Designing a minibinder for a Bacteroides helix-turn-helix protein

A patch rich in isoleucine, leucine and phenylalanine, bordered by charged side chains and exposed backbone, poses a double problem: a binder must cover the greasy surface while accommodating the polar groups around it. Here that patch belongs to a helix-turn-helix protein from Bacteroides thetaiotaomicron. Nothing was measured; all structures and effects on binding are computed.

Target sequence: MNDKDILVKIGTRIKELRIAKQMTQDNLAAKCNWDYQYVSRLESGNTNMTIKTIIKLCYALEVNLEDVFKNINI

Starting binder, 84 residues: MSALEEAIRKLRRLLREYGLLPEDPSEVEEDAIEAFERIFEKNGGKFDAKELISFFIKRARLRGVDLPVEEVFEIVKELLKEAR

Here is the predicted structure of the unmutated complex.
Amino acid sequence: MNDKDILVKIGTRIKELRIAKQMTQDNLAAKCNWDYQYVSRLESGNTNMTIKTIIKLCYALEVNLEDVFKNINI
Amino acid sequence: MSALEEAIRKLRRLLREYGLLPEDPSEVEEDAIEAFERIFEKNGGKFDAKELISFFIKRARLRGVDLPVEEVFEIVKELLKEAR
């Protein structure tokens, strides 16, 4: 699995979790102090992602780290 | 030597290599080892990739180390390669 595939899978999972929490992209961006376009890029796998970004997303979404990686196979 | 003992040796090397140990590794290293062992025991003597990814992210957060997510995946892949 290459780096782009990893980012796409994580982004898709973030979107699923956000929708499950009944949040808009604007709501999530506000909680993270980001703009909405950055959230859109994260969810589509079109931006690099670091540990700090993932931790901030988990905090804002009120989910566990394991929930983010549920569909990842390595 | 057991599979768990080999995995712990590799874990120590990887934590040191990526700057995930404090200057006094005995205190924090012991907590990290115990958490790592719980993952192994919880999964019937095997390691779950998702739990290991979470483990390394939590250790990196504790040390104030920020890594690209793909590097965390490579670390976990290396651990699983020989430790199972």

The binder's helix 3 lies against target I55, L65, E66 and F69, and helix 4 reaches target I6, I10 and I74. The connecting loop hydrogen-bonds to target T50, I51 and K52. Each trial makes substitutions in the baseline, the best binder so far.

Trial 1. In our computational screen, K58F/D66N/V72H is predicted to weaken binding greatly. In the baseline, K58 forms a salt bridge with target E66, D66 hydrogen-bonds to target T50 and the neighboring backbone, and V72 touches target I51. The variant cannot be placed reliably, so lost charges and a polar ring against isoleucine are only possible causes.

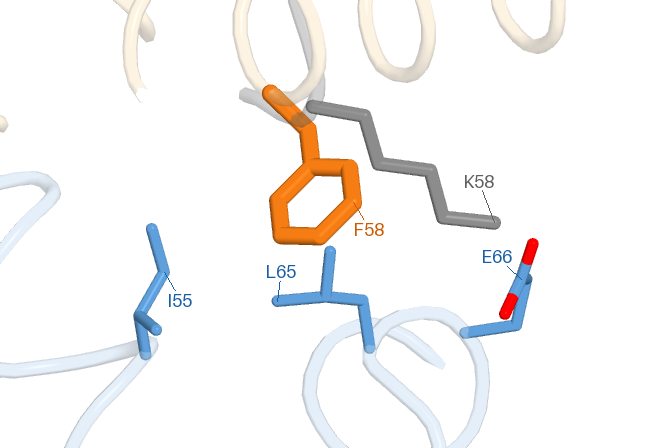
K58F overlaid on the earlier pose near target I55, L65 and E66, with the old side chain gray, the new one orange and target residues blue. Throughout, dashed lines are the polar contacts of just the one model drawn; a bond that most other predictions lack is treated as absent in the text.

Trial 2. Once K50F/K77E is in the sequence, predicted affinity is far lower. The original lysines offer hydrocarbon as well as charge: K50 rests against target F69 and K70, and K77 against target I74. No dependable bound arrangement emerges to show which loss matters.

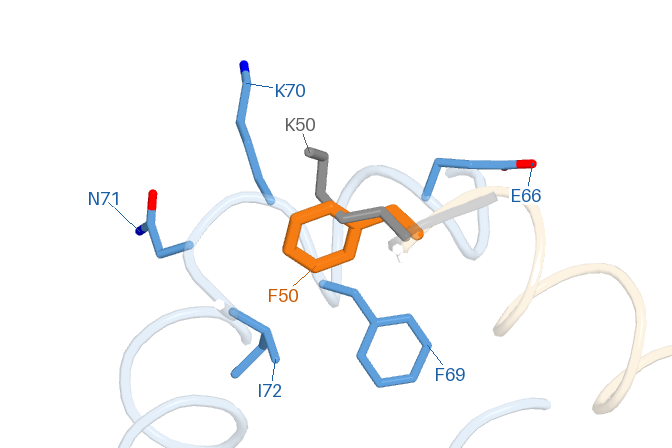
K50F overlaid on the earlier pose near target E66, F69 and K70.

Trial 3. K58R/L67M is expected to strengthen the complex, and becomes the baseline. R58 retains the salt bridge to target E66 and the contact with target L65. M67, like leucine, touches target I51 and hydrogen-bonds to it backbone to backbone. Arginine's broader charged group or methionine's flexibility may fit better, but the unchanged partners leave this open.

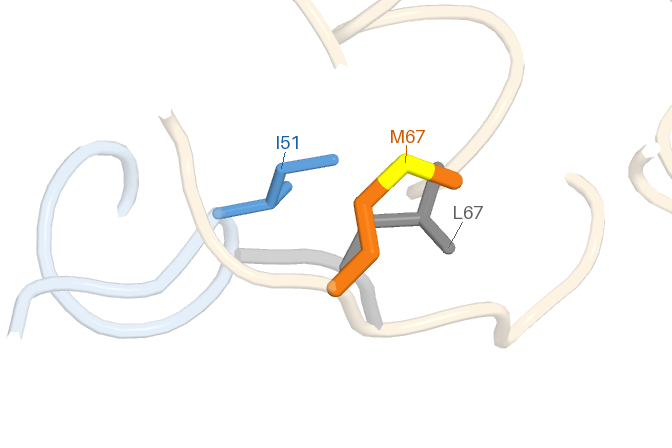
L67M beside target I51.

Trial 4. Predicted affinity for the V69I/K77E variant stays about the same, so the baseline stands. I69 keeps target I10 and the backbone hydrogen bond to target M49, but loses target I54 and F69. E77 meets target I74 as lysine did, suggesting that this contact needs no positive charge.

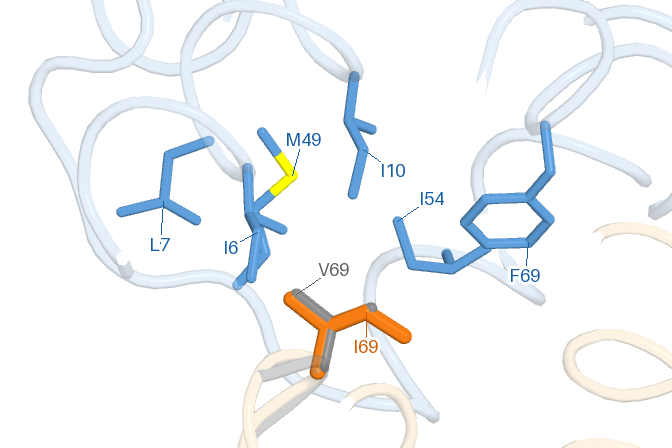
V69I among target I10, M49, I54 and F69.

Trial 5. In our screen, R63Y/M67I is predicted to weaken binding. Position 63 has no lasting target contact either way, and I67 preserves methionine's interactions with target I51, although binder V69 loses target I54. Isoleucine branches close to the backbone and may strain the loop, but R63Y could also contribute.

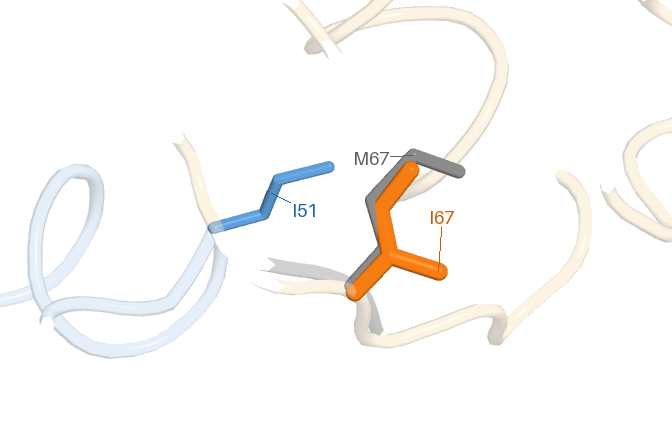
M67I beside target I51.

Trial 6. With R61A/V72I in the sequence, modelled affinity is essentially unchanged, and neither substitution is kept. Alanine gives up most of R61's contact with target I55, while I72 meets target I51 as valine did. The arginine may be dispensable, unless the two effects cancel.

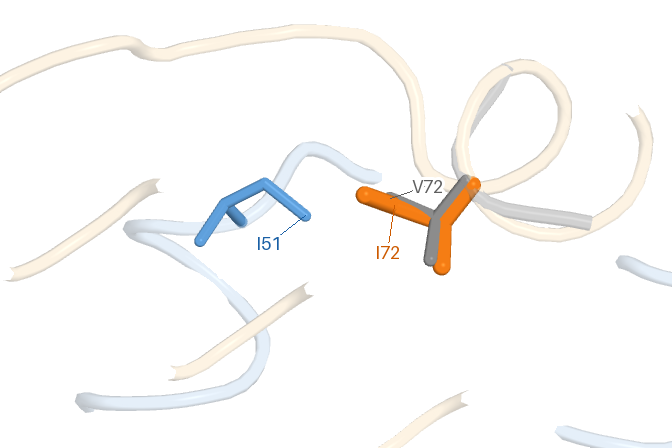
V72I beside target I51.

Trial 7. E51D/E70Q is expected to strengthen the complex, and both substitutions carry forward. Binder E70 sat close to the similarly negative target D3; neutral Q70 lies against target D3, I6 and L7. Relief of repulsion is a plausible explanation, though it is not isolated from E51D, which actually brings an acid near target E66.

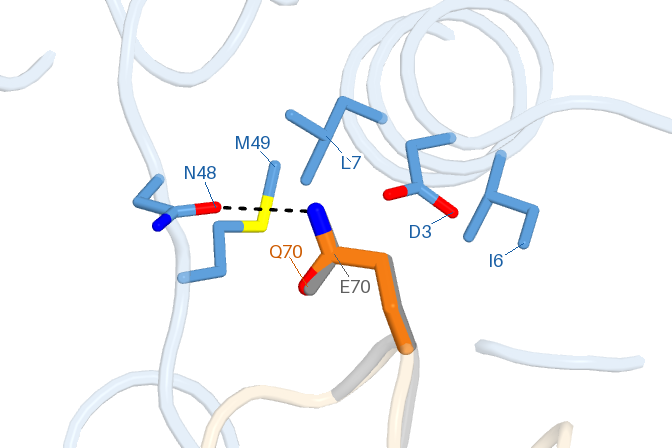
E70Q near target D3, I6 and L7.

Trial 8. Predicted affinity for R13E/I33V/S54A holds roughly level, leaving the baseline in place. Positions 13 and 33 make no persistent target contact. A54 loses serine's hydrogen bond to the backbone of target E66 but still nestles against target L65 and E66, so that bond may add little.

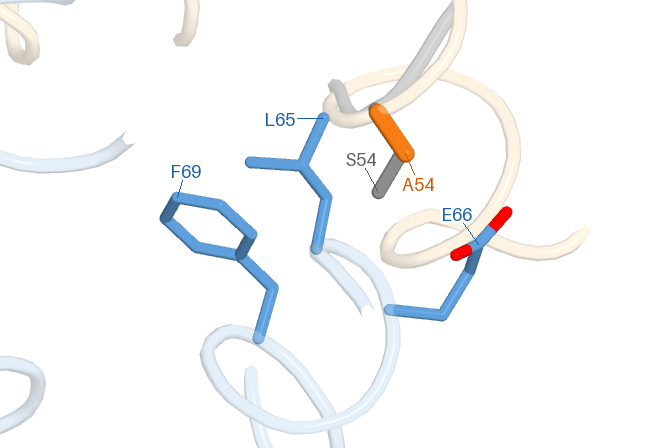
S54A near target L65, E66 and F69.

Trial 9. The screen predicts that A60E/R61N/K77R weakens binding. E60 only grazes target I51, as alanine did; N61 keeps target I55 and adds I51; R77 stays on target I74. Elsewhere, binder S54 loses its hydrogen bond and V69 loses target I10 and F69. New polar groups beside the isoleucines may unsettle the wider fit.

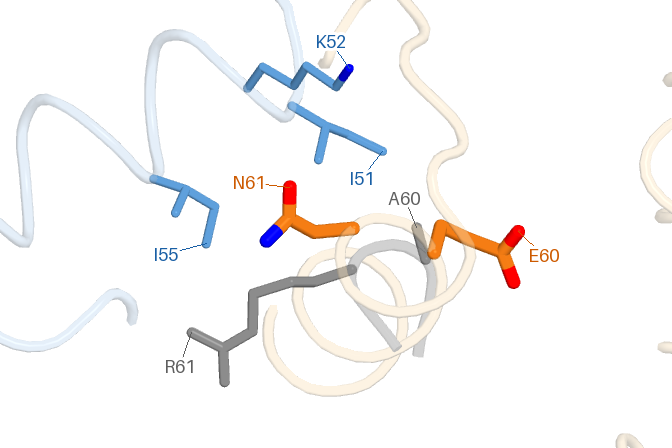
R61N and A60E near target I51, K52 and I55.

Trial 10. Once A60P/Q70G/F73V is introduced, computed affinity is much lower. F73 spanned target M1, I6, I10, F69, I72 and I74, of which valine reaches only I6 and I74. G70 retains just a trace of contact with target D3, and P60 has no stable partner. Lost hydrophobic coverage probably hurts, but proline and glycine can also destabilize their helices.

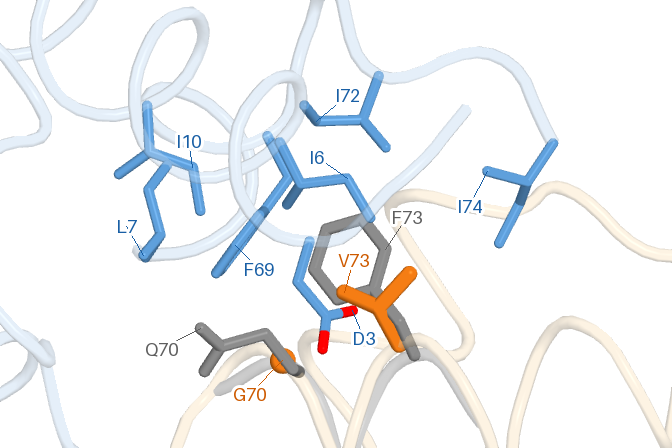
F73V and Q70G near target D3, I6, I10, F69 and I74.

Trial 11. S54A/V65I/V69I is expected to strengthen the complex, giving a new baseline. A54 sheds serine's hydrogen bond, and loop residue I65, like valine, only brushes target I51. I69 loses target I54 but holds I10, M49 and, this time, F69. S54A and V69I each appeared in neutral trials, so V65I or the combination may be responsible; the contacts do not settle it.

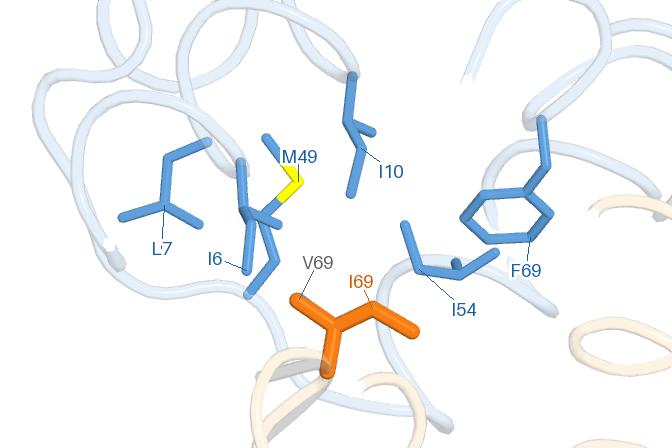
V69I among target I10, M49, I54 and F69.

Trial 12. Predicted affinity for the R61A/K77E variant stays about the same, and the baseline is retained. A61 again nearly lets go of target I55, while E77 remains against target I74, now joined by binder L80. With trials 4 and 6, this suggests that neither positive charge is essential.

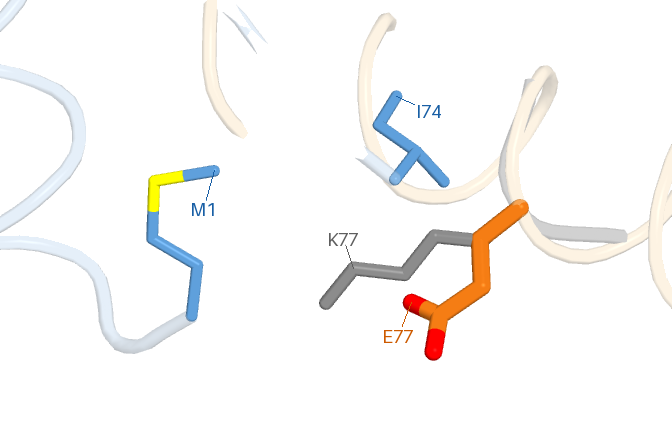
K77E near target M1 and I74.

Trial 13. In our screen, D51L/D66E/Q70H is predicted to weaken binding sharply. L51 replaces an acid near target E66 with a nonpolar contact, while H70 loses target I6. Lengthening binder D66 preserves hydrogen bonds to target T50 and K52 but breaks the one to the backbone of target I51. Aspartate's shorter reach may suit this site, although the substitutions cannot be separated.

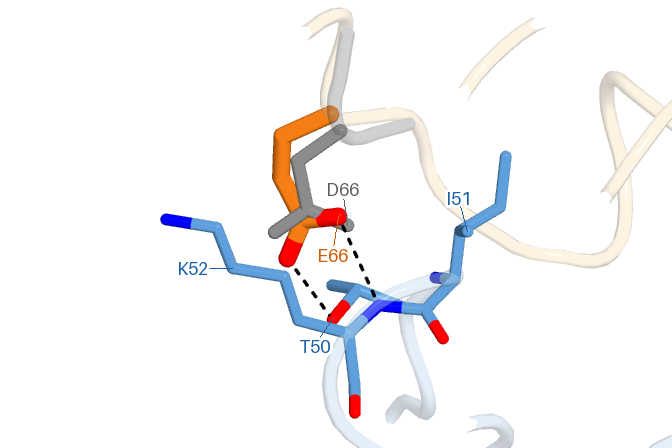
D66E beside target T50, I51 and K52.

Trial 14. With A54V/M67I/R84Y in place, expected affinity is lower. V54 and I67 keep their predecessors' partners, and position 84 remains out of regular contact. However, binder K50 loses target E66 and I53 loses target I74. Valine's bulk may displace helix 3, and M67I again accompanies a decline.

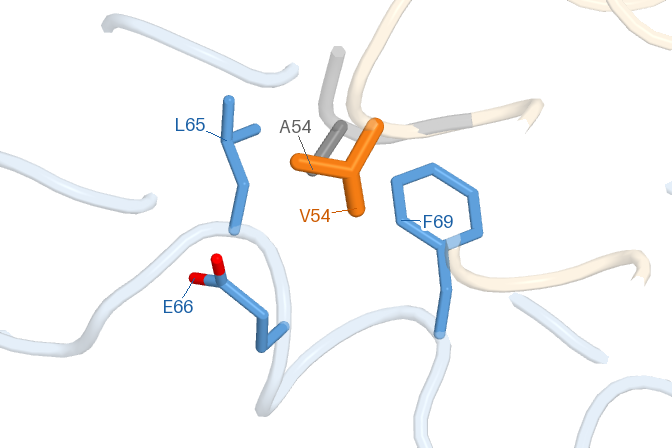
A54V near target L65, E66 and F69.

Trial 15. I53A/A54N/R59A is expected to weaken the complex severely. A53 keeps target F69 but no longer reaches I74, and position 59 has no consistent target partner. N54 gains a hydrogen bond to target E66, yet binder R58 loses both its salt bridge there and its contact with target L65. The new bond apparently cannot repay these losses.

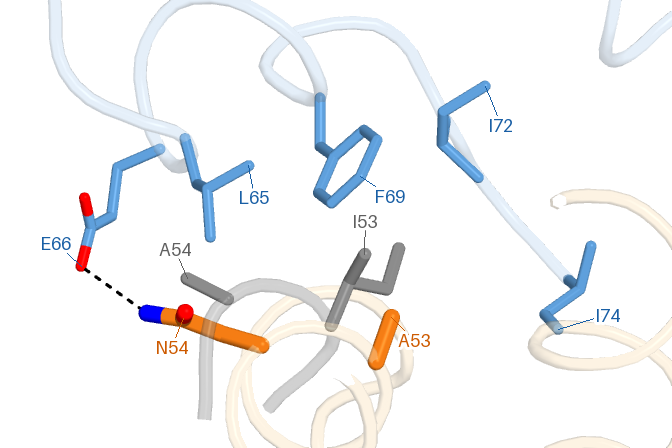
A54N and I53A near target L65, E66, F69 and I74.

Trial 16. Predicted affinity for R61A/K81E is about unchanged, so neither is adopted. Position 81 does not steadily engage the target with either charge. Shortening R61 once more removes most of its contact with target I55 at little apparent cost.

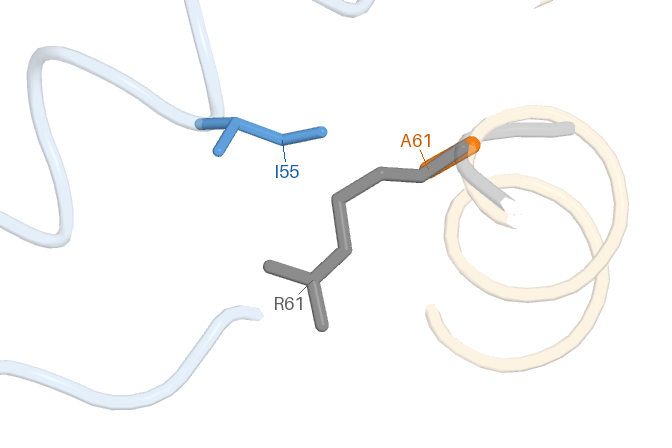
R61A beside target I55.

The best design comes from trial 11, carries E51D/S54A/K58R/V65I/L67M/V69I/E70Q, and is predicted to bind far better than the start.

Final sequence: MSALEEAIRKLRRLLREYGLLPEDPSEVEEDAIEAFERIFEKNGGKFDAKDLIAFFIRRARLRGIDMPIQEVFEIVKELLKEAR

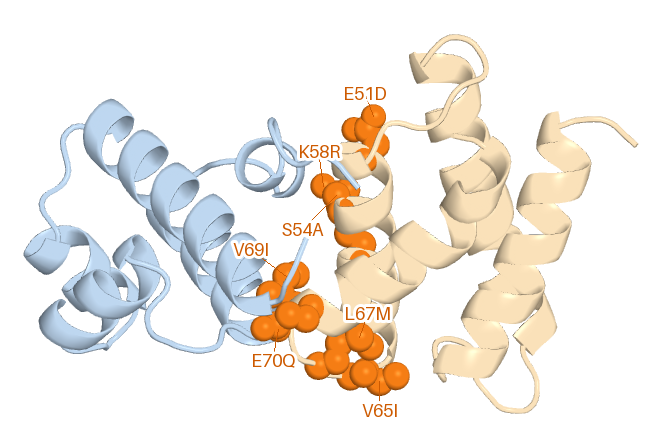
The final complex, with the target pale blue, the binder pale orange and side chains that differ from the start as orange spheres.

The predictions favor a hydrophobic core with carefully sized polar groups around it, though grouped substitutions make each preference an inference. Binder I53, I57, I69, V72 and the large aromatic F73 cover the nonpolar patch. In the loop, the favored residues are a short aspartate at 66, hydrogen-bonding to target T50 through K52, and a flexible methionine at 67. At the rim, they are a small residue at 54, arginine at 58 opposite target E66, and neutral glutamine at 70 beside target D3. Binder positions 61 and 77 appear to tolerate alanine and glutamate, respectively. The predictions argue against shrinking 53 or 73, enlarging 54, replacing D66, putting isoleucine at 67, or introducing proline or glycine into the contacting helices.